The target was a VapC family toxin from a type II toxin-antitoxin system of Chitinophaga.

Target sequence: MKRYLLDTGILVHYARQSDLYKEIEAQEKLTAADCIPMISVVTYGEILSFAQQKNWVTKRKQEIQKLINRIIIIDINSSDSNLLDAYSTIDAYSKGKLPGHPLGKSSITMGKNDIWIAATALVAKAKLLTVDNDFDHLNEKYIKVIKFQQK

Starting minibinder sequence: MTASIRRLFRQLQRQLAAVERRNGPTEDVRVIRRRLRAFSARDIRSLSPDEQFDILVEIFAELRRLMLESE

Predicted structure:
């Protein structure tokens, strides 16, 4: 079983079946039966906002909803101590303020949703698929990041 | 069950119901429903939240096979 956490950019490319979607499928085969795709609830909120901003037609909205109906959505809950611990650790590390774990470069202030996404990937034991550079400092430290270049 | 595990369990129930509406009450649907009922009937308090999550992911994998077959 391969567990993948997808960010908003990946989902948009899947909804559009773009050239990048074809590259991701050739490499990772997210539609395969042994693949377990996941998203954070914050990513669900982001894709809904993006669909409004781009004024997607009904057919495109239906396509993304079909995709989301076939994946695991991971909620954020105050009783989830592992998720909260992961969030606090990743944010403190990124800012260079985690004792005993120097960042080794200038402080990074991550976007709030990105911290939740990274924390979710850590606790779900999922590889994070993204088109963003914003997770690079976490790769092989807390999570495994699989990055694709937007074209 | 923690709130997060309970919500995931309910999500799988909803996804299974959607598969049943589309495919009917097939044997594969009955097998997955039985696994979800066994999960909720177990004394899961002896399992960690991580172990509970892993079990639900295994059940989802079976459910996902049914979803993909209908494409």
């Amino acid at each position: 079983m391969k567990r993948y956490l997808l960010d908003t950019g990946i989902l948009v490319h899947y909804a559009r079946q773009s050239d990048l979607y074809k590259e991701i499928e050739a490499q990772e085969k997210l539609t395969a039966a042994d693949c377990i795709p996941m998203i954070s609830v914050v990513t669900y909120g982001e894709i809904l906002s993006f669909a409004q901003q781009k004024n997607w037609v009904t057919k495109r909205k239906q396509e993304i909803q079909k995709l989301i109906n076939r994946i695991i959505i991971i909620d954020i809950n105050s009783s989830d101590s592992n998720l909260l611990d992961a969030y606090s650790t990743i944010d403190a590390y990124s800012k260079g303020k985690l004792p005993g774990h120097p960042l080794g470069k200038s402080s990074i202030t991550m976007g709030k949703n990105d911290i939740w996404i990274a924390a979710t990937a850590l606790v779900a034991k999922a590889k994070l698929l993204t088109v963003d550079n914003d997770f690079d400092h976490l790769n092989e430290k807390y999570i495994k990041v699989i990055k694709f270049q937007q074209k | 069950m923690t709130a997060s595990i309970r919500r995931l369990f309910r999500q799988l129930q909803r996804q299974l119901a959607a598969v049943e509406r589309r495919n009917g009450p097939t044997e594969d649907v009955r097998v997955i429903r039985r696994r979800l009922r066994a999960f909720s009937a177990r004394d899961i308090r002896s399992l960690s939240p991580d172990e509970q999550f892993d079990i639900l992911v295994e059940i989802f994998a079976e459910l996902r096979r049914l979803m993909l077959e209908s494409e």

All structures and outcomes were computed rather than measured, with each effect judged by comparing predicted interfaces.

Step 1 made four replacements in the binder: Gln11Arg in helix 1, Asp54Glu and Leu68Ile in helix 4, and Glu71Asp at the C-terminus. Gln11 had hydrogen-bonded to the backbone of target Ile73, and Leu68 had grazed target Thr31, Ala32 and Ala33. Asp54 and Glu71 had formed salt bridges with target Arg3 and Arg70, respectively. With these applied, predicted binding was enhanced, and the variant became the working design.

Arg11 hydrogen-bonded to the backbone of target Ile68 and Ile71 while lying against Ile73. Both salt bridges survived, binder Ile68 met target Ala33, and binder Ser4 gained a hydrogen bond to target Asp80. Arginine's reach and multiple donors may have suited the exposed backbone, although its contribution was not isolated.

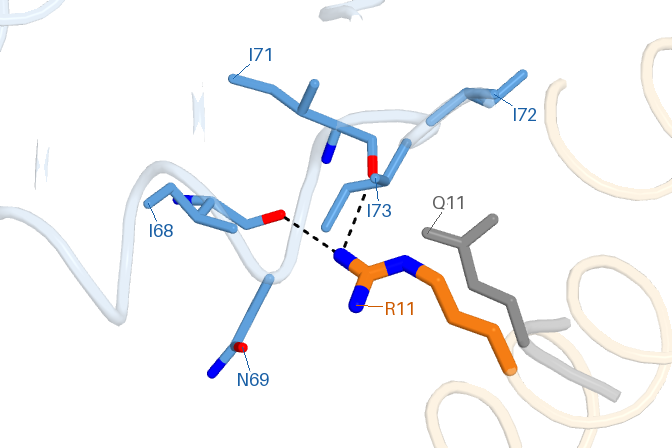
Gln11Arg, with the old side chain in gray, the new one in orange, and target Ile68, Asn69, Ile71, Ile72 and Ile73 in blue. Dashes in these pictures mark polar contacts in a single prediction; only those that persist from model to model count as bonds in the text.

Step 2 combined Ala3Leu, Arg7Tyr and Gln15Asn in helix 1 with Arg64Lys in helix 4. Ala3 had skimmed target Asn77 and Ser79, and Arg7 had paired with target Asp75. Gln15 had hydrogen-bonded to the target backbone at Asn69, and Arg64 at Leu30 and Cys35 while resting on Pro37. The variant was predicted to be strongly affinity-lowering and was dropped.

Leu3 packed against target Asn77, and Asn15 and Lys64 still bonded to the backbone. However, Tyr7 lost the salt bridge and Lys64 left target Pro37, either of which could have contributed.

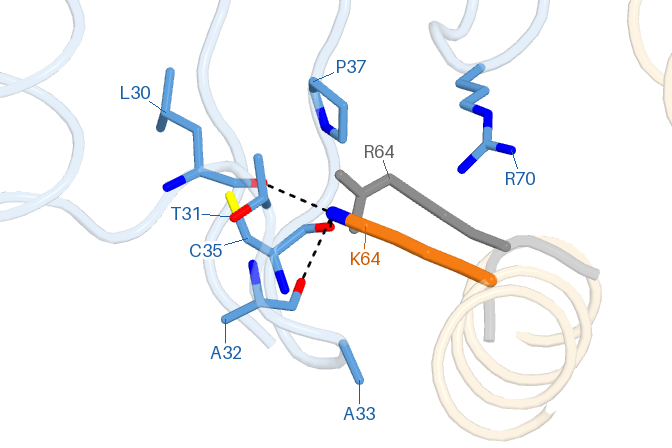
Arg64Lys beside target Leu30, Ala32, Cys35 and Pro37.

Step 3 tried Ala41Ser at a binder loop position with no lasting target contact. The computed binding verdict was neutral, and alanine stayed. Serine found no partner either, so the added hydroxyl was probably too remote to matter.

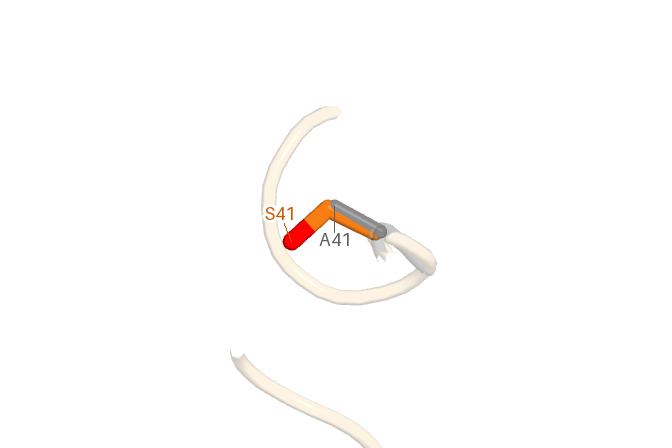
Ala41Ser, with no target residue near enough to be drawn.

Step 4 made Asp50Glu in helix 4, where the aspartate had hydrogen-bonded to target Asn82. With this applied, modelled binding was maintained, and the working design was unchanged. Glu50 made the same bond, suggesting that either length of acidic side chain could reach the target's amide.

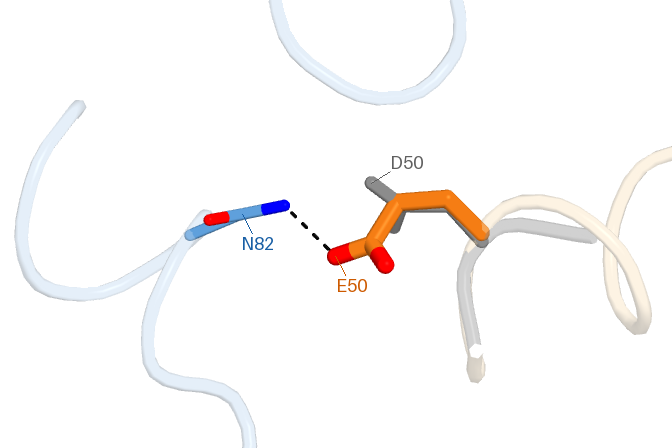
Asp50Glu beside target Asn82.

Step 5 brought together Leu8Asp, Asp50Tyr and Phe60Trp. Leu8 in helix 1 had brushed target Ile72 and Ile73, Asp50 had bonded to target Asn82, and Phe60 in helix 4 had nestled against target Ile36, Arg70, Ile71 and Ile72. The prediction classed this variant as strongly affinity-lowering, and it was set aside.

Tyr50 kept the hydrogen bond and added packing against target Asn82 and Val123, but Trp60 lost target Ile36. Asp8 placed a charge near the target's isoleucines. A poorly fitting indole or a carboxylate in nonpolar surroundings might have been responsible.

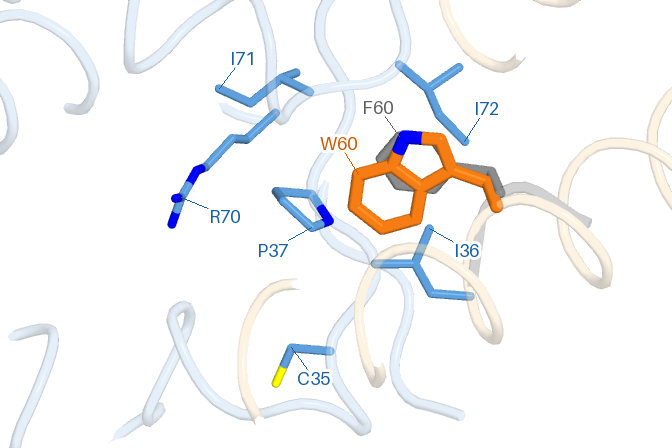
Phe60Trp among target Ile36, Pro37, Arg70, Ile71 and Ile72.

Step 6 introduced Thr2Asn, Gln15Thr and Arg65Gly. Thr2, near the binder's N-terminus, had rested on target Ser79, Gln15 had bonded to the backbone of target Asn69, and Arg65 in helix 4 had just reached target Ala33. The predicted verdict on binding was strongly unfavorable, and none was kept.

Asn2 only grazed target Ser79, while Thr15 and Gly65 had no persistent contacts. Threonine was probably too short to replace the glutamine's hydrogen bond, and glycine may have loosened the helix.

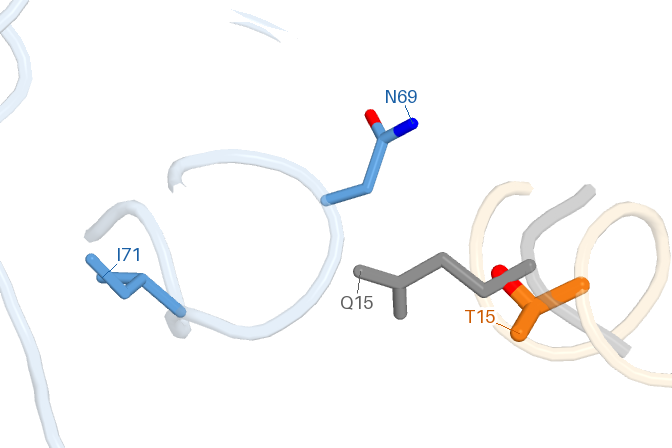
Gln15Thr near target Asn69 and Ile71.

Step 7 made Leu8Ala, shortening a side chain that had lightly touched target Ile72 and Ile73. With this replacement, binding was expected to be maintained, and leucine stayed. Ala8 had no regular target contact, and binder Val57 lost its packing against target Met38. The leucine's bulk apparently added little to the interface.

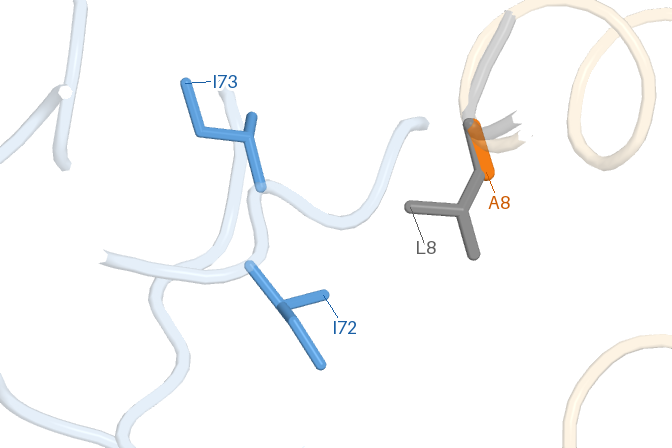
Leu8Ala near target Ile72 and Ile73.

Step 8 combined Arg35Lys, Asp50Ala and Met67Leu. Arg35 in helix 2 had lacked a stable target partner, Asp50 had bonded to target Asn82, and Met67 in helix 4 had lain against target Arg70. The variant was computed to be affinity-lowering and was not carried forward.

Lys35 remained off the interface, Ala50 could not hydrogen-bond, and Leu67 only skimmed target Asn69 and Arg70. Binder Asp71 gained a salt bridge to target Lys66, while binder Ser4 lost its bond to target Asp80. The missing hydrogen bonds offered a plausible explanation.

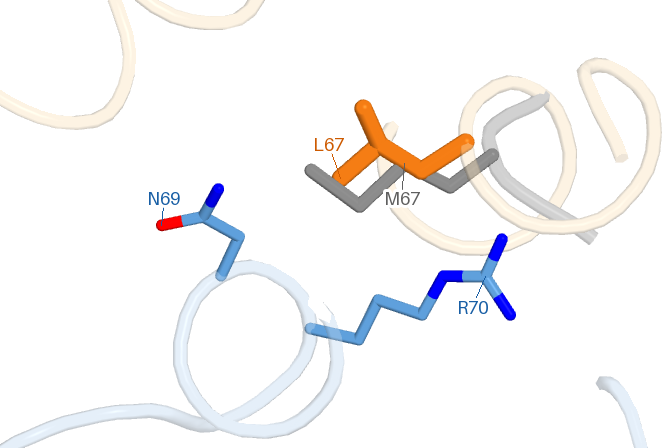
Met67Leu beside target Asn69 and Arg70.

Step 9 placed Ala3Pro at the start of helix 1, where alanine had made only glancing contact with target Asn77 and Ser79. The modelled binding verdict was favorable, and Pro3 entered the working design. Its ring packed against target Asn77. Proline is well tolerated in the first turn of a helix, so it probably supplied contact and rigidity without disturbing the fold.

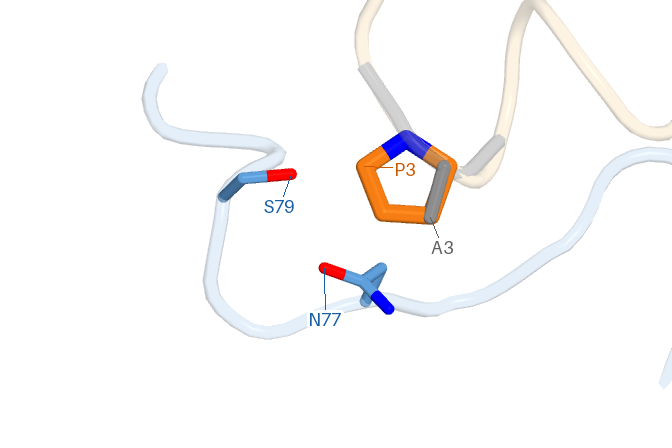
Ala3Pro beside target Asn77 and Ser79.

Step 10 made Pro3Asn, exchanging the ring that had rested on target Asn77 for an amide. With this applied, predicted binding was greatly reduced, and proline stayed. Asn3 scarcely reached target Asn77. Lost packing and rigidity were the likely causes, though the small change in contacts did not fully explain so large a drop.

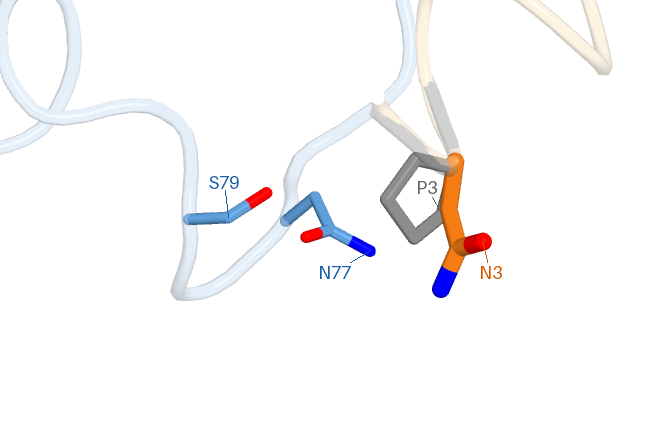
Pro3Asn beside target Asn77 and Ser79.

Step 11 introduced Leu8Tyr, Arg11Gly, Phe53Tyr and Glu54Leu. Leu8 had brushed target Ile72 and Ile73, while Arg11 had bonded to the target backbone at Ile68 and Ile71 and leaned on Ile73. In helix 4, Phe53 had packed against target Met38, Ile74 and Ala124, and Glu54 had paired with target Arg3. The variant was predicted to be strongly affinity-lowering and was discarded.

The binder could not be placed reliably, so no new contacts could be read. Removing the backbone bonds and a salt bridge while adding a hydroxyl at a nonpolar patch may have been too much together.

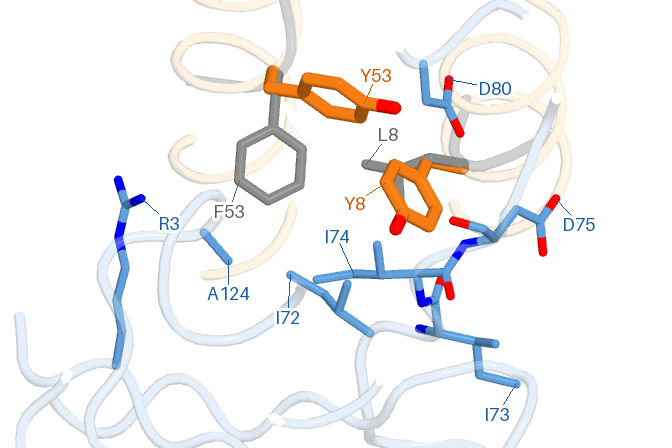
Phe53Tyr and Leu8Tyr laid onto the earlier design's pose, with target Arg3, Ile72, Ile73, Ile74 and Ala124.

Step 12 made Glu54Lys, reversing the charge of the binder's salt-bridge partner for target Arg3. The computed verdict on binding was strongly unfavorable, and glutamate was retained. Lys54 hardly touched target Arg3, and the hydrogen bonds from binder Ser4 and Asp50 also disappeared. Swapping attraction for repulsion probably shifted the binder enough to disturb other contacts.

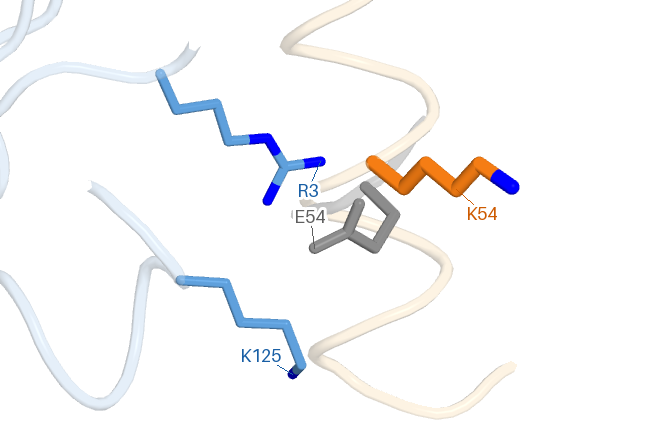
Glu54Lys near target Arg3 and Lys125.

Step 13 tried Arg64Tyr. The arginine had hydrogen-bonded to the backbone of target Leu30, Cys35 and Arg70 and rested on Pro37. With tyrosine in place, binding was predicted to be maintained, and Arg64 stayed.

Tyr64 kept the bond to target Leu30 and packed against Cys35 and Pro37, while binder Phe60 also reached that proline. Aromatic packing seemed to compensate for the lost hydrogen bonds.

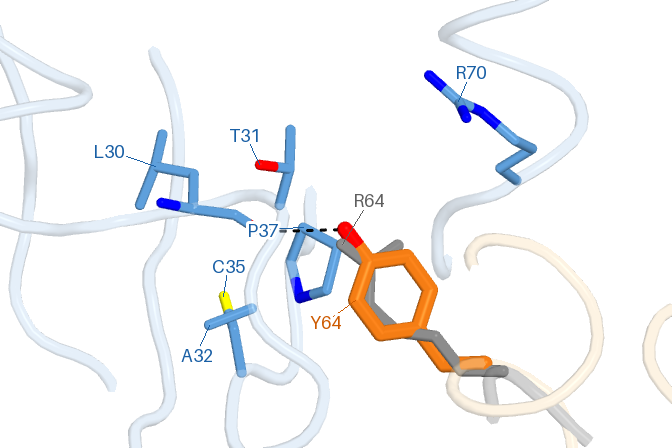
Arg64Tyr among target Leu30, Cys35, Pro37 and Arg70.

Step 14 combined Gln15Leu, Phe53Ser, Phe60Ile and Ala61Trp. Gln15 had bonded to the backbone of target Asn69. Phe53 had covered target Met38, Ile74 and Ala124, Phe60 had covered target Ile36 and Arg70 through Ile72, and Ala61 had grazed target Met1 and Ile36. The prediction marked this variant as strongly affinity-lowering, and it was dropped.

No dependable arrangement of the complex emerged. Loss of both phenyl rings, loss of the amide and crowding by tryptophan were all possible causes that could not be separated.

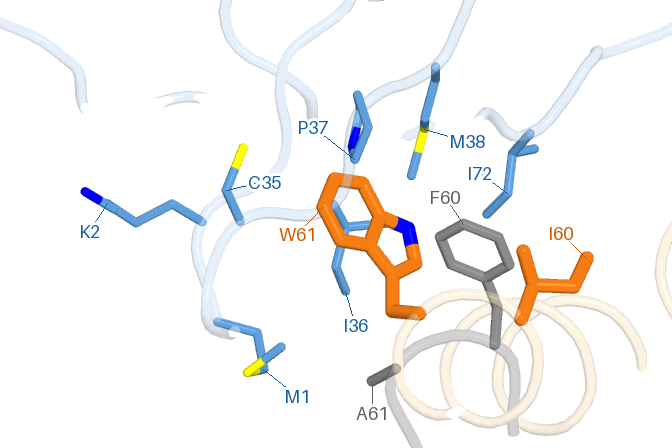
Ala61Trp and Phe60Ile laid onto the earlier design's pose, with target Met1, Ile36, Pro37, Met38 and Ile72.

Step 15 made Arg65Gln, Met67Ile and Glu69Ala near the end of helix 4. Arg65 had skimmed target Met1 and Ala33, Met67 had lain against target Arg70, and Glu69 had held no lasting contact. The predicted binding verdict was favorable, and all three joined the working design.

Gln65 packed against target Ala33, Ile67 only brushed target Asn69 and Arg70, and Ala69 stayed clear. Binder Gln15 gained a further hydrogen bond to target Asn69, and binder Arg64 one to the backbone of target Ala32. Binder Val57 traded target Arg3 for Ile72, and Phe60 lost target Ile36. The gain may have come from this resettling, with no single replacement identifiable as its source.

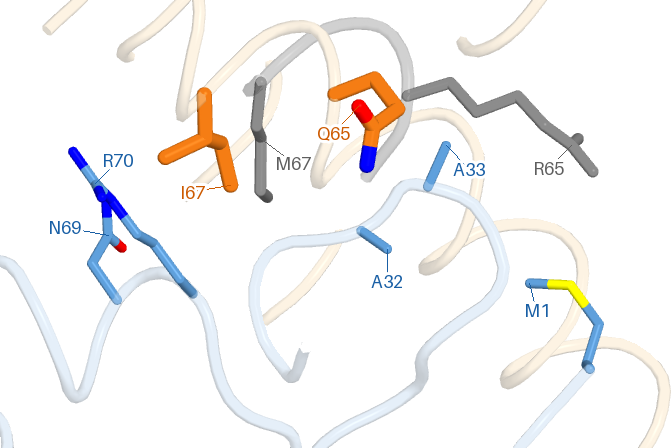
Met67Ile and Arg65Gln with target Met1, Ala32, Ala33, Asn69 and Arg70.

Step 16 introduced Ser4Lys, Gln15Glu, Asp50Asn and Val57Met. Ser4, Gln15 and Asp50 had hydrogen-bonded to target Asp80, Asn69 and Asn82, respectively, and Val57 in helix 4 had sat against target Ile36, Met38 and Ile72. The variant was modelled as strongly affinity-lowering and was set aside.

Its position on the target was too uncertain to assign contacts. Charged glutamate cannot donate a hydrogen bond to a backbone carbonyl, and methionine may have overfilled the valine's space, but both explanations remained conjecture.

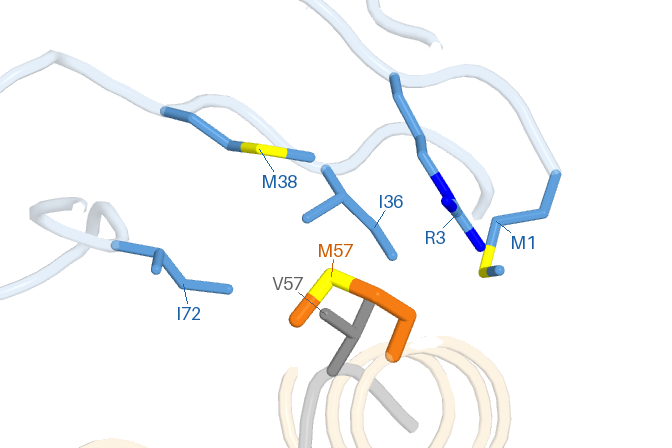
Val57Met among target Met1, Arg3, Ile36, Met38 and Ile72.

Step 17 made Glu54Asp, restoring the starting residue where glutamate had paired with target Arg3. The variant was predicted to be affinity-preserving, and Glu54 stayed. Asp54 kept the salt bridge, while binder Val57 and Ala61 gained packing against target Arg3 and Met1, respectively. Charge appeared to matter more than length, so Asp54Glu had probably contributed little in step 1.

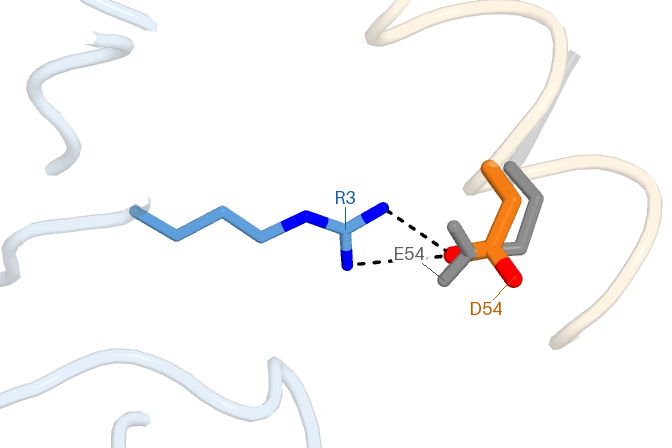
Glu54Asp beside target Arg3.

The best design overall was the working design from step 15, predicted to bind far better than the start and with a confidently modelled interface. It carried Ala3Pro, Gln11Arg, Asp54Glu, Arg65Gln, Met67Ile, Leu68Ile, Glu69Ala and Glu71Asp.

Final sequence: MTPSIRRLFRRLQRQLAAVERRNGPTEDVRVIRRRLRAFSARDIRSLSPDEQFEILVEIFAELRQLIIASD

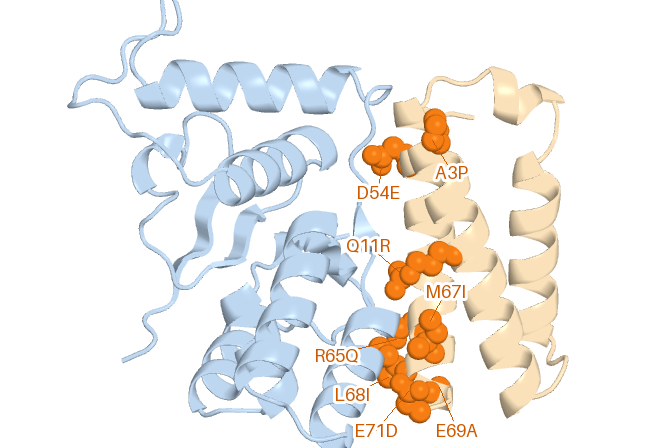
The whole final complex, with the target in pale blue, the binder in pale orange, and side chains that differ from the start as orange spheres.

The predictions favored a binder that engaged this target through helices 1 and 4. At the center, nonpolar Phe53, Val57 and Phe60 covered the target surface around Ile36, Met38, Ile72 and Ile74. Around them, long hydrogen-bond donors at binder positions 11, 15 and 64 reached the target's backbone, although tyrosine served about as well as arginine at 64. Complementary charges joined binder Arg7 to target Asp75 and binder Asp71 to target Arg70, while binder Ser4 and Asp50 hydrogen-bonded to target Asp80 and Asn82.

The clearest preferences, shown by single replacements in the binder, were for proline at position 3 against target Asn77 and for either acidic residue at 54 opposite target Arg3. Ala8, Ser41 and Glu50 were tolerated. The predictions argued directly against asparagine at 3 and lysine at 54. Less certainly, because those replacements came in groups, they also disfavored a charge at 8, loss of the polar contacts at 7, 11, 15 or 50, and reshaping the nonpolar side chains at 53, 57 and 60.